# Design review of a nanobody against an Acidobacteriota rhodanese domain-containing protein

Target, a rhodanese domain-containing protein from an Acidobacteriota bacterium: MPEIRQLSASEAAALIESDPTIERVDVRTEQEREIAAIAGFRLLDRKYHDQLRLLDRDTPIVFQCHHGIRSQHAAEYFRQQGFTTLYNLHGGIDAWSLVVDPSVPRY

Starting nanobody, numbered sequentially along the chain: QVQLVESGGGLVQAGGSLRLSCTASGRTSGIYGMAWFRQAPGKEREFLATVRLSSGRTYYMDSVKGRFTISRDKGKNTVYLQMDSLKPEDTAVYYCTAFDRDNPLGPYWGQGTQVTVSS

Here is the predicted structure of the unmutated complex.
Amino acid sequence: MPEIRQLSASEAAALIESDPTIERVDVRTEQEREIAAIAGFRLLDRKYHDQLRLLDRDTPIVFQCHHGIRSQHAAEYFRQQGFTTLYNLHGGIDAWSLVVDPSVPRY
Amino acid sequence: QVQLVESGGGLVQAGGSLRLSCTASGRTSGIYGMAWFRQAPGKEREFLATVRLSSGRTYYMDSVKGRFTISRDKGKNTVYLQMDSLKPEDTAVYYCTAFDRDNPLGPYWGQGTQVTVSS
């Protein structure tokens, strides 16, 4: 079984900068996005979920939530669907705000 | 660890063609995609194209779409960039990269190969 790779906030930033085609998935709620969001991450709604399921199984995907727990579960779901290149943002947007971009609010 | 070796660069007249190649060696089992970047003097590094090694799916920046073609050699961790209708503004160092699902510190980079397009 392919591993789900844990990325620190700085590792996620570097990966995203180096691969502009990586899928960046926000698994929080709409209400949470109103408070804070990482640029380039898209909320996982039904439409985006359906689009993601059509992608090649080797597509790299980074999952992000508030602290990294919900996004881990989302990554496990996509692993069951056959995706092989899956990343979880460890510490979520909270770690991102602390380490990568302080202009992103914490909550 | 993965090593990348680019080849095929050189001097070419405007309107000409070059074919770059890049082979990944070492611990390559986690590599899911390979890509080409370039950097002209005084400019930031520019992503050009990528190919997924398993599926063969490709993605191109608009600036090179239709002139450049990325392809891979099935099973050999080798990627090519066919560059047609070259312009002086294509003059740059061209870098191969390999994306490894097991390396969270980012992709592996080659040393680069110079492409010079004379007018």

All structures and outcomes here were computed by structure prediction, and no binding was measured.

## Tyrosine 59 to serine, arginine 101 to lysine, aspartate 102 to proline, proline 104 to tyrosine

In the binder's CDR2, Tyr59 rested against target Thr21. In CDR3, Arg101 hydrogen-bonded to target Thr85, Asp102 formed a salt bridge with target Arg5, and Pro104 touched target Leu7. In this model, the variant appeared far worse at binding than the starting design. It had no reliable placement, and no one mutation could be blamed.

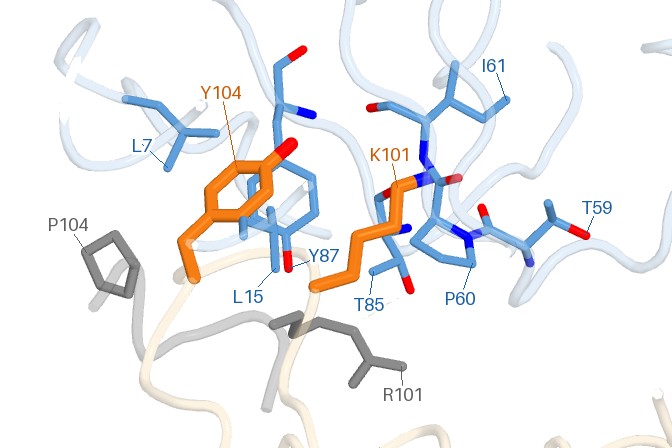
Arginine 101 to lysine and proline 104 to tyrosine, overlaid on the earlier pose near target Leu7 and Thr85, with old side chains gray, new ones orange and target residues blue. These views use one predicted model apiece and draw its polar contacts as dashes; the description keeps to bonds found in a majority of the models.

## Serine 55 to aspartate, phenylalanine 99 to arginine, arginine 101 to lysine, aspartate 102 to arginine

Binder Ser55 (CDR2) hydrogen-bonded to target Asp56, Phe99 (CDR3) lay against target Ser18 and Asp19, and Arg101 and Asp102 held target Thr85 and Arg5. Relative to the running best, these mutations seemed to strongly disfavor the predicted complex. No dependable pose emerged, possibly because like charges now faced target Asp56 and Arg5.

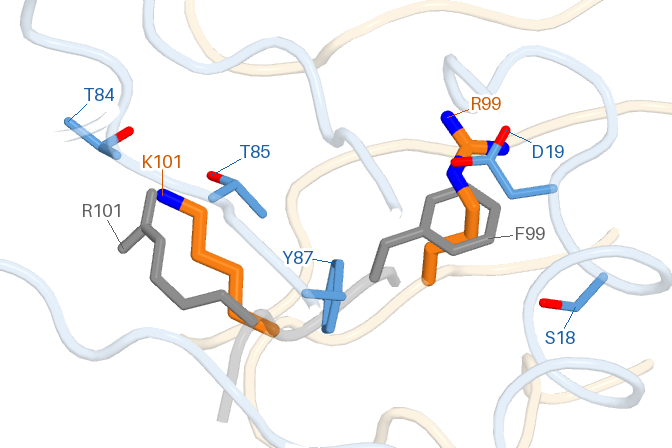
Arginine 101 to lysine and phenylalanine 99 to arginine, with target Ser18, Asp19 and Thr85.

## Serine 54 to histidine, arginine 101 to threonine

Binder Ser54 (CDR2) grazed target Asp58, while Arg101 bonded to target Thr85. With both mutations, predicted engagement was severely impaired. The binder's position became uncertain; threonine may have been too short to replace arginine.

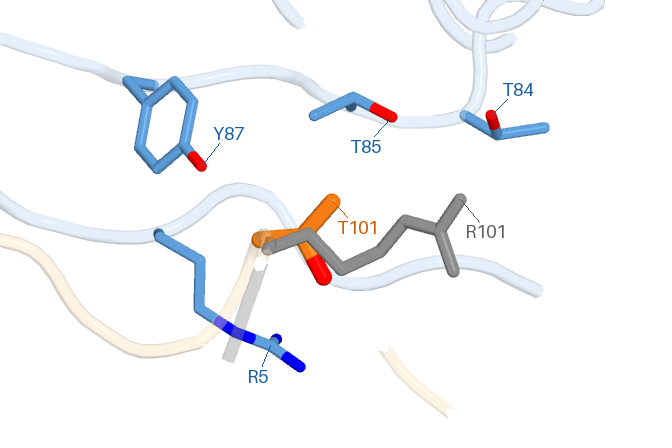
Arginine 101 to threonine, overlaid on the earlier pose near target Arg5 and Thr85.

## Tyrosine 32 to phenylalanine, leucine 53 to glutamate, serine 54 to tyrosine, tyrosine 59 to glycine

Binder Tyr32 (CDR1) leaned on target Pro60 and Thr85, Leu53 and Ser54 brushed target Asp58, and Tyr59 covered target Thr21. The modelled variant appeared much worse at binding. It found no convincing pose, perhaps because glutamate repelled target Asp58 or glycine left Thr21 bare.

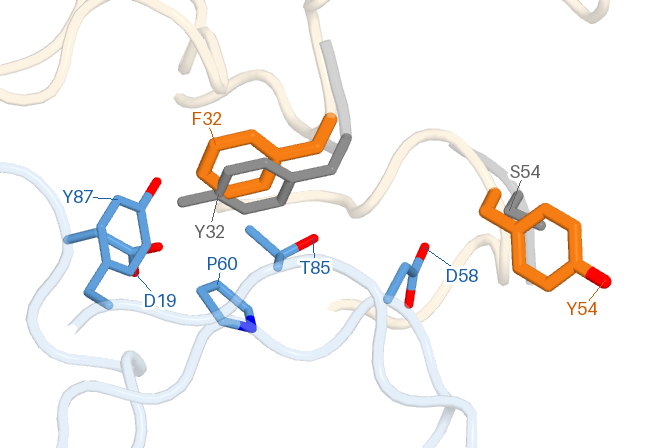
Tyrosine 32 to phenylalanine and serine 54 to tyrosine, with target Asp58, Pro60 and Thr85.

## Asparagine 103 to proline, proline 107 to threonine

In the binder's CDR3, Asn103 had no persistent contact and Pro107 touched target Ser18. The pair seemed to favor complex formation in the model, and the variant became the running best. Pro103 met target Arg5, as did binder Arg101 despite their like charges, and Ser54 settled against target Asp58. Thr107 made no lasting contact, and Leu105 left target Glu11. Relocating the proline may have reshaped the loop.

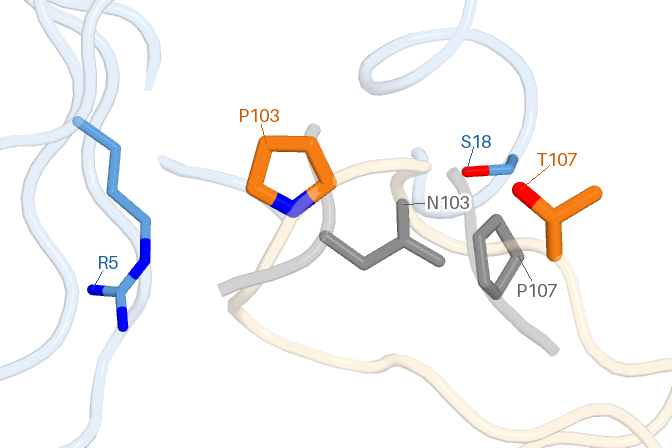
Proline 107 to threonine and asparagine 103 to proline, with target Arg5 and Ser18.

## Tyrosine 32 to arginine, tyrosine 59 to leucine, leucine 105 to tyrosine, glycine 106 to serine

Binder Tyr32 now also hydrogen-bonded to target Asp19, and Tyr59 still covered target Thr21. In CDR3, Leu105 lay against target Leu7, Leu15 and Tyr87, while Gly106 had no regular partner. Engagement was predicted to be greatly impaired. Without a trustworthy pose, the cause stayed unclear.

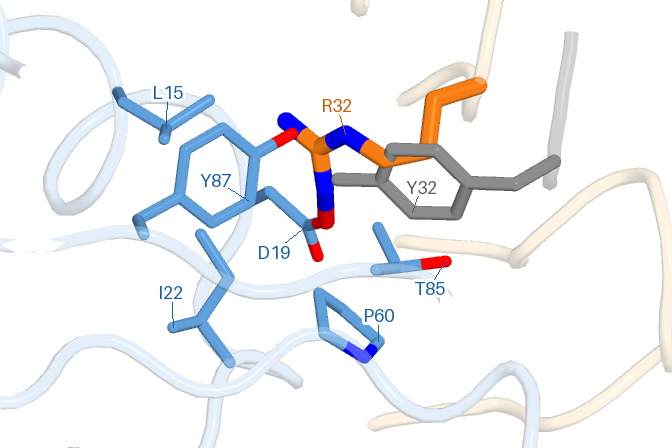
Tyrosine 32 to arginine, with target Asp19, Pro60 and Thr85.

## Phenylalanine 99 to tyrosine

Binder Phe99 sat against target Ser18 and Asp19. In this model, tyrosine appeared to improve binding, and it was carried forward. It kept both contacts and hydrogen-bonded to the backbone of target Ser18, so the added hydroxyl probably accounted for the gain. Binder Arg52 (CDR2) traded a salt bridge with target Asp19 for contact with Asp58.

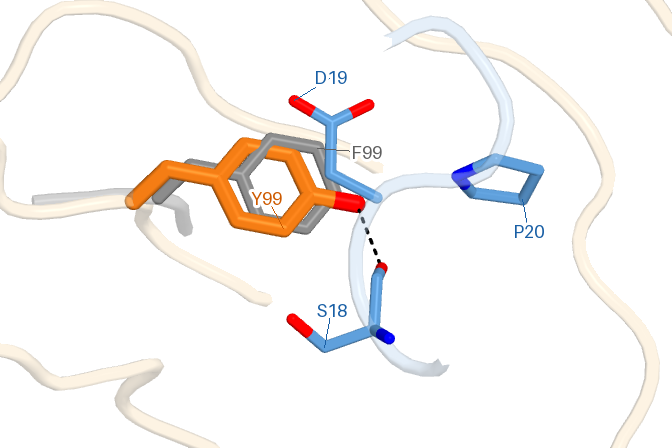
Phenylalanine 99 to tyrosine, with target Ser18, Asp19 and Pro20.

## Serine 55 to phenylalanine

Binder Ser55 touched target Asp56 and hydrogen-bonded to target Asp58. Relative to the running best, the mutation seemed to heavily disfavor the predicted complex. The binder could not be placed reliably, suggesting that this pose needed the hydroxyl or lacked room for a ring.

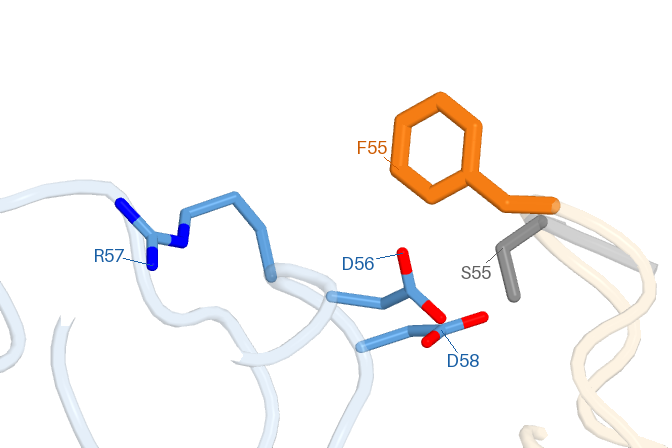
Serine 55 to phenylalanine, overlaid on the earlier pose near target Asp56, Arg57 and Asp58.

## Aspartate 102 to isoleucine

Binder Asp102 paired with target Arg5. With isoleucine, expected engagement fell sharply. No credible pose remained, so this arrangement probably depended on the salt bridge.

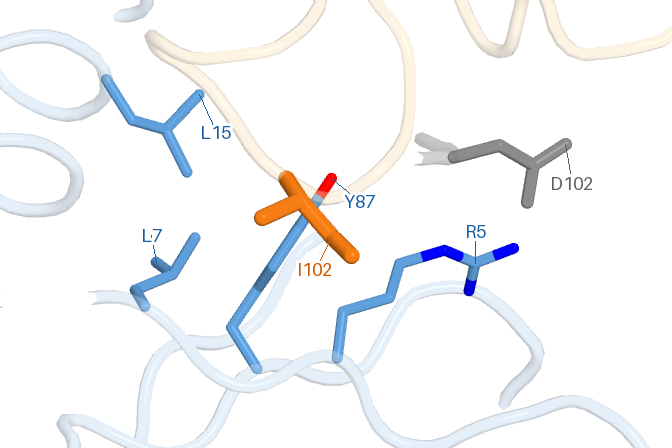
Aspartate 102 to isoleucine, overlaid on the earlier pose near target Arg5 and Leu7.

## Leucine 53 to serine, arginine 57 to lysine, leucine 105 to isoleucine

Binder Leu53 skimmed target Asp58, Arg57 (CDR2) formed a salt bridge with target Asp56, and Leu105 now lacked a stable contact. The variant appeared far worse at binding in the model. Its placement was unresolved although lysine kept the charge, and the contacts did not explain why.

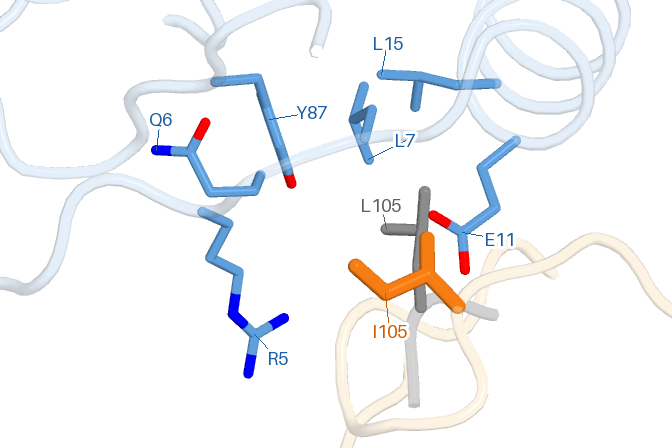
Leucine 105 to isoleucine, with target Leu7, Glu11 and Leu15.

## Tyrosine 99 to arginine, aspartate 102 to glutamate, leucine 105 to valine

Binder Tyr99 bonded to the backbone of target Ser18, Asp102 paired with target Arg5, and Leu105 had no steady partner. These mutations seemed to strongly disfavor the modelled complex. No clear pose formed; losing the ring at 99 was one plausible cause.

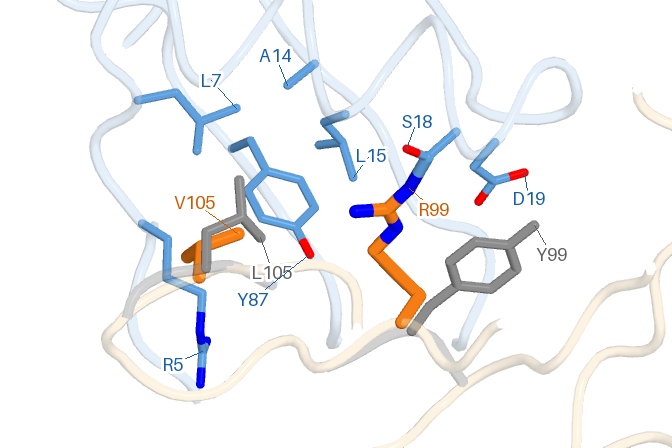
Tyrosine 99 to arginine and leucine 105 to valine, with target Leu15, Ser18 and Asp19.

## Arginine 52 to tyrosine, arginine 101 to alanine

Binder Arg52 hydrogen-bonded to target Thr21 and touched Asp58 and Pro60, while Arg101 bonded to target Thr85 and, through backbone, Arg5. Predicted engagement was badly impaired. The pose became doubtful, likely because two well-connected side chains went at once.

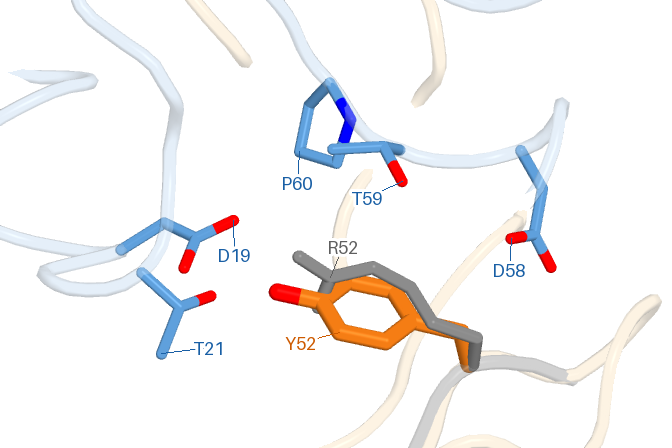
Arginine 52 to tyrosine, overlaid on the earlier pose near target Thr21, Asp58 and Pro60.

## Threonine 50 to glycine, leucine 105 to phenylalanine

Binder Thr50 (CDR2) rested on target Thr21, and Leu105 had no consistent contact. In this model, the variant appeared worse at binding. Gly50 lost the contact and Phe105 only grazed target Arg5 and Glu11, though binder Arg52 regained its salt bridge with target Asp19. Poorer packing around target Thr21 may have outweighed that gain.

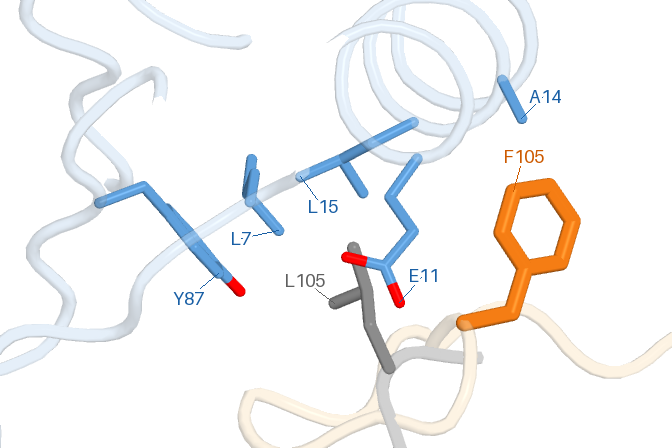
Leucine 105 to phenylalanine, with target Leu7, Glu11 and Leu15.

## Tyrosine 32 to glycine, serine 55 to phenylalanine, aspartate 102 to isoleucine, proline 103 to asparagine

Binder Tyr32 contacted target Asp19, Pro60 and Thr85, Ser55 contacted target Asp56 and Asp58, and Asp102 and Pro103 both met target Arg5. Together, the mutations seemed to favor the predicted complex, giving a new running best.

The pose shifted. Gly32 lost its contacts, Ile102 and Asn103 only brushed target Arg5, and Phe55 lay across target Asp56 and Asp58, keeping a backbone hydrogen bond. In the binder's framework, Phe37 reached target Ser18 and Arg45 paired with target Glu17. Thr50 hydrogen-bonded to target Asp19, while Tyr99 left target Ser18. Phe55 and Ile102 had each been damaging alone, so removing Tyr32 or Pro103 may have allowed an arrangement that tolerated them.

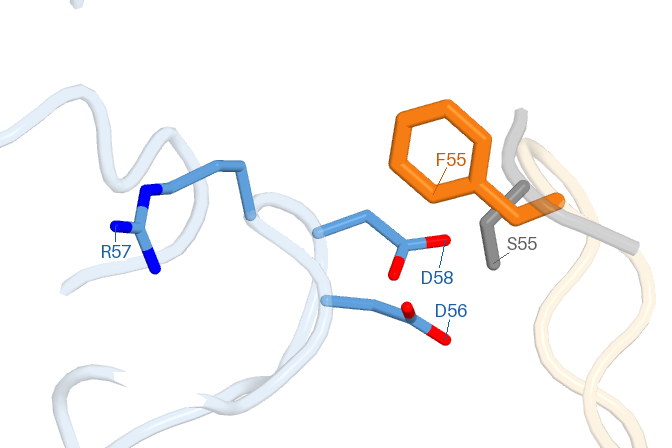
Serine 55 to phenylalanine, with target Asp56, Arg57 and Asp58.

## Threonine 97 to isoleucine, threonine 107 to aspartate

In the binder's CDR3, Thr97 hydrogen-bonded to the backbone of target Ser18, and Thr107 now nestled against target Ala14, Leu15 and Ser18. Expected engagement was greatly impaired. No secure pose emerged, perhaps because isoleucine lacked the hydroxyl or aspartate put charge against a largely nonpolar patch.

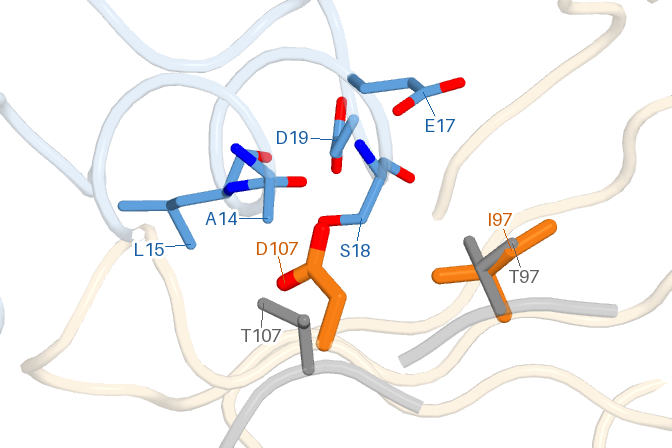
Threonine 107 to aspartate and threonine 97 to isoleucine, overlaid on the earlier pose near target Ala14, Leu15 and Ser18.

## Leucine 53 to alanine, serine 54 to glutamate

Binder Leu53 skimmed target Asp58, and Ser54 sat against it. The modelled variant appeared much worse at binding. Its placement was unreliable, plausibly through repulsion between glutamate and target Asp58.

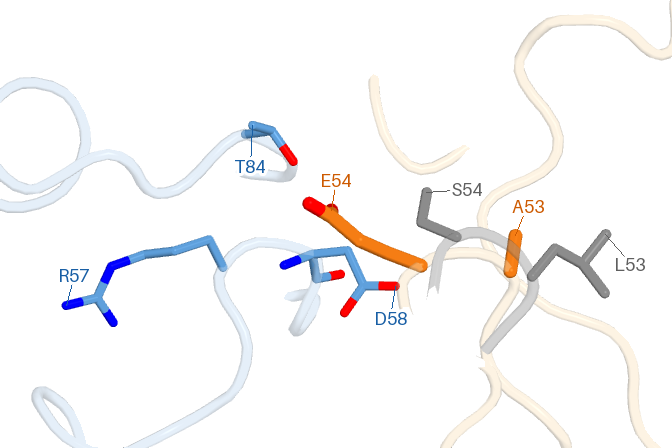
Serine 54 to glutamate and leucine 53 to alanine, overlaid on the earlier pose near target Arg57 and Asp58.

## Alanine 35 to valine, arginine 57 to alanine, tyrosine 59 to glycine, tyrosine 99 to histidine

Binder Ala35 (CDR1) grazed target Ser18, Arg57 paired with target Asp56, and Tyr59 covered target Thr21. Tyr99 now lay among target Leu15, Asp19, Ile22 and Pro60. The set seemed to strongly disfavor the computed complex. No firm pose remained, probably because a salt bridge and substantial packing went together.

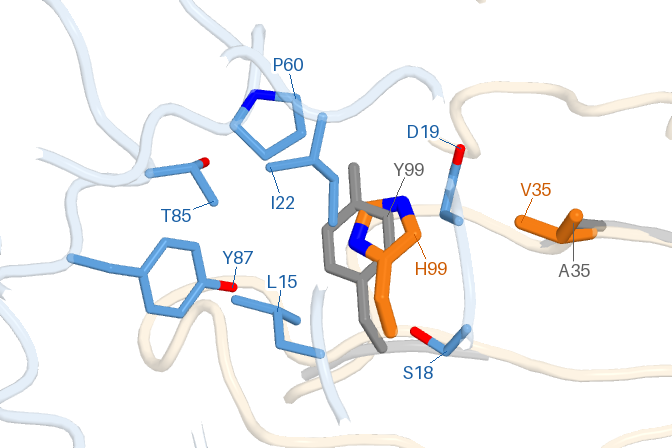
Tyrosine 99 to histidine and alanine 35 to valine, overlaid on the earlier pose near target Leu15, Ser18 and Ile22.

## Glycine 32 to tyrosine, threonine 107 to isoleucine

Binder Gly32 had no lasting contact, while Thr107 touched target Ala14, Leu15 and Ser18. Predicted engagement was severely impaired. The pose moved, with Tyr32 back on target Pro60 and Thr85 and Ile107 touching only target Ser18. Some polar contacts formed, including Tyr99's earlier hydrogen bond, but binder Arg45 and Thr50 lost target Glu17 and Asp19. The restored ring may have pushed the binder toward its former arrangement.

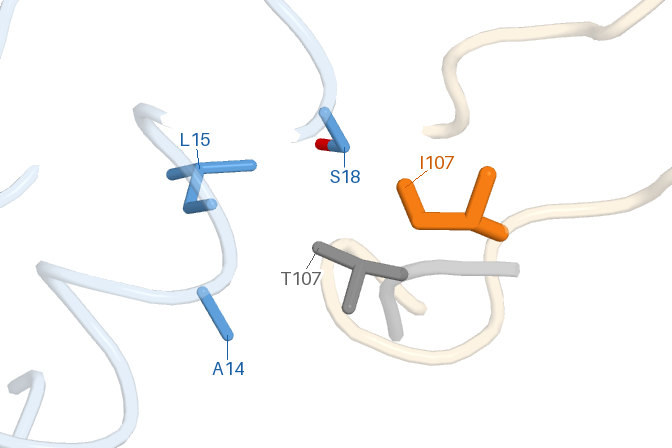
Threonine 107 to isoleucine, with target Ala14, Leu15 and Ser18.

## Leucine 53 to tryptophan, serine 54 to phenylalanine, tyrosine 59 to phenylalanine

Binder Leu53 brushed target Asp58, Ser54 rested against it, and Tyr59 covered target Thr21. In this model, the variant appeared better at binding and became the running best. Trp53 remained peripheral, Phe54 lay against target Asp58 with an added backbone hydrogen bond, and Phe59 kept target Thr21. Binder Arg52 regained its salt bridge with target Asp19. The rings may have seated CDR2 more snugly, though none was tested alone.

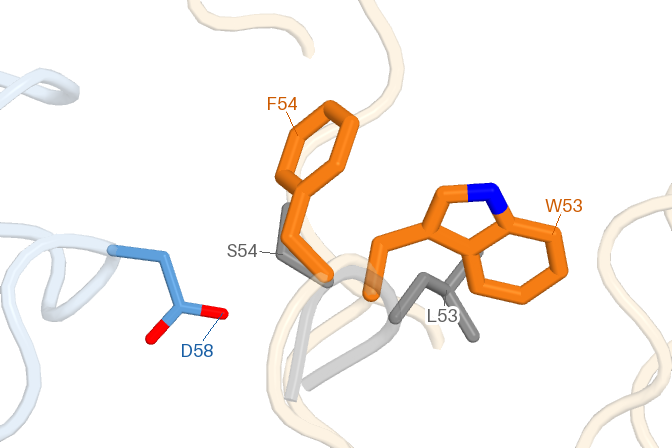
Serine 54 to phenylalanine and leucine 53 to tryptophan, with target Asp58.

## The resulting design and what the predictions favored

That variant was the best overall, with a confidently modelled interface and predicted binding far better than at the start.

Final sequence: QVQLVESGGGLVQAGGSLRLSCTASGRTSGIGGMAWFRQAPGKEREFLATVRWFFGRTFYMDSVKGRFTISRDKGKNTVYLQMDSLKPEDTAVYYCTAYDRINPLGTYWGQGTQVTVSS

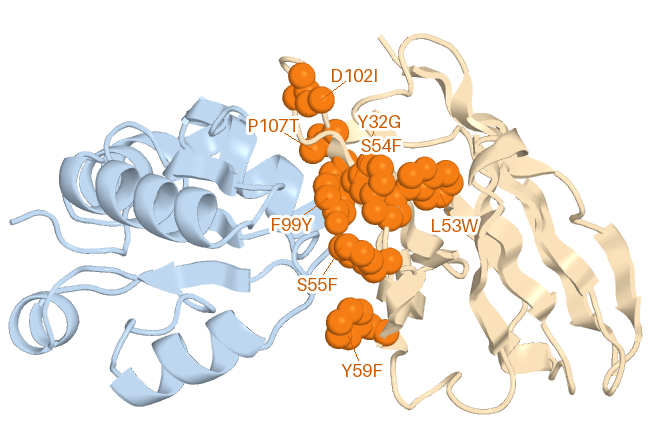
The final complex, with the target pale blue, the binder pale orange and side chains that differ from the start as orange spheres.

The predictions favored a binder built around target Glu17 to Thr21. Binder Arg45 and Arg52 supplied positive charge for target Glu17 and Asp19, and the small hydroxyl side chains of Thr50 and Thr97 bonded to target Asp19 and Ser18. Binder Phe37, Phe47 and Phe59 provided aromatic cover, Tyr99 lay among target Leu15, Ile22 and Pro60, and Thr107 fitted against target Leu15 and Ser18.

At target Asp56 to Asp58, the model favored binder Arg57 for a salt bridge, with phenylalanines at 54 and 55 packing and bonding through their backbones. At the other edge, binder Asp100 made backbone hydrogen bonds to target Arg5 and Tyr87, and Arg101 lay against target Thr85.

The predictions argued against acidic residues at binder positions 53 to 55, losing the ring at 59, arginine at 99 and replacing Arg101, although all were tested only in combination. They also cautioned against transferring mutations between poses: Phe55 and Ile102 were tolerated only in the shifted arrangement, which seemed to need a small residue at 32.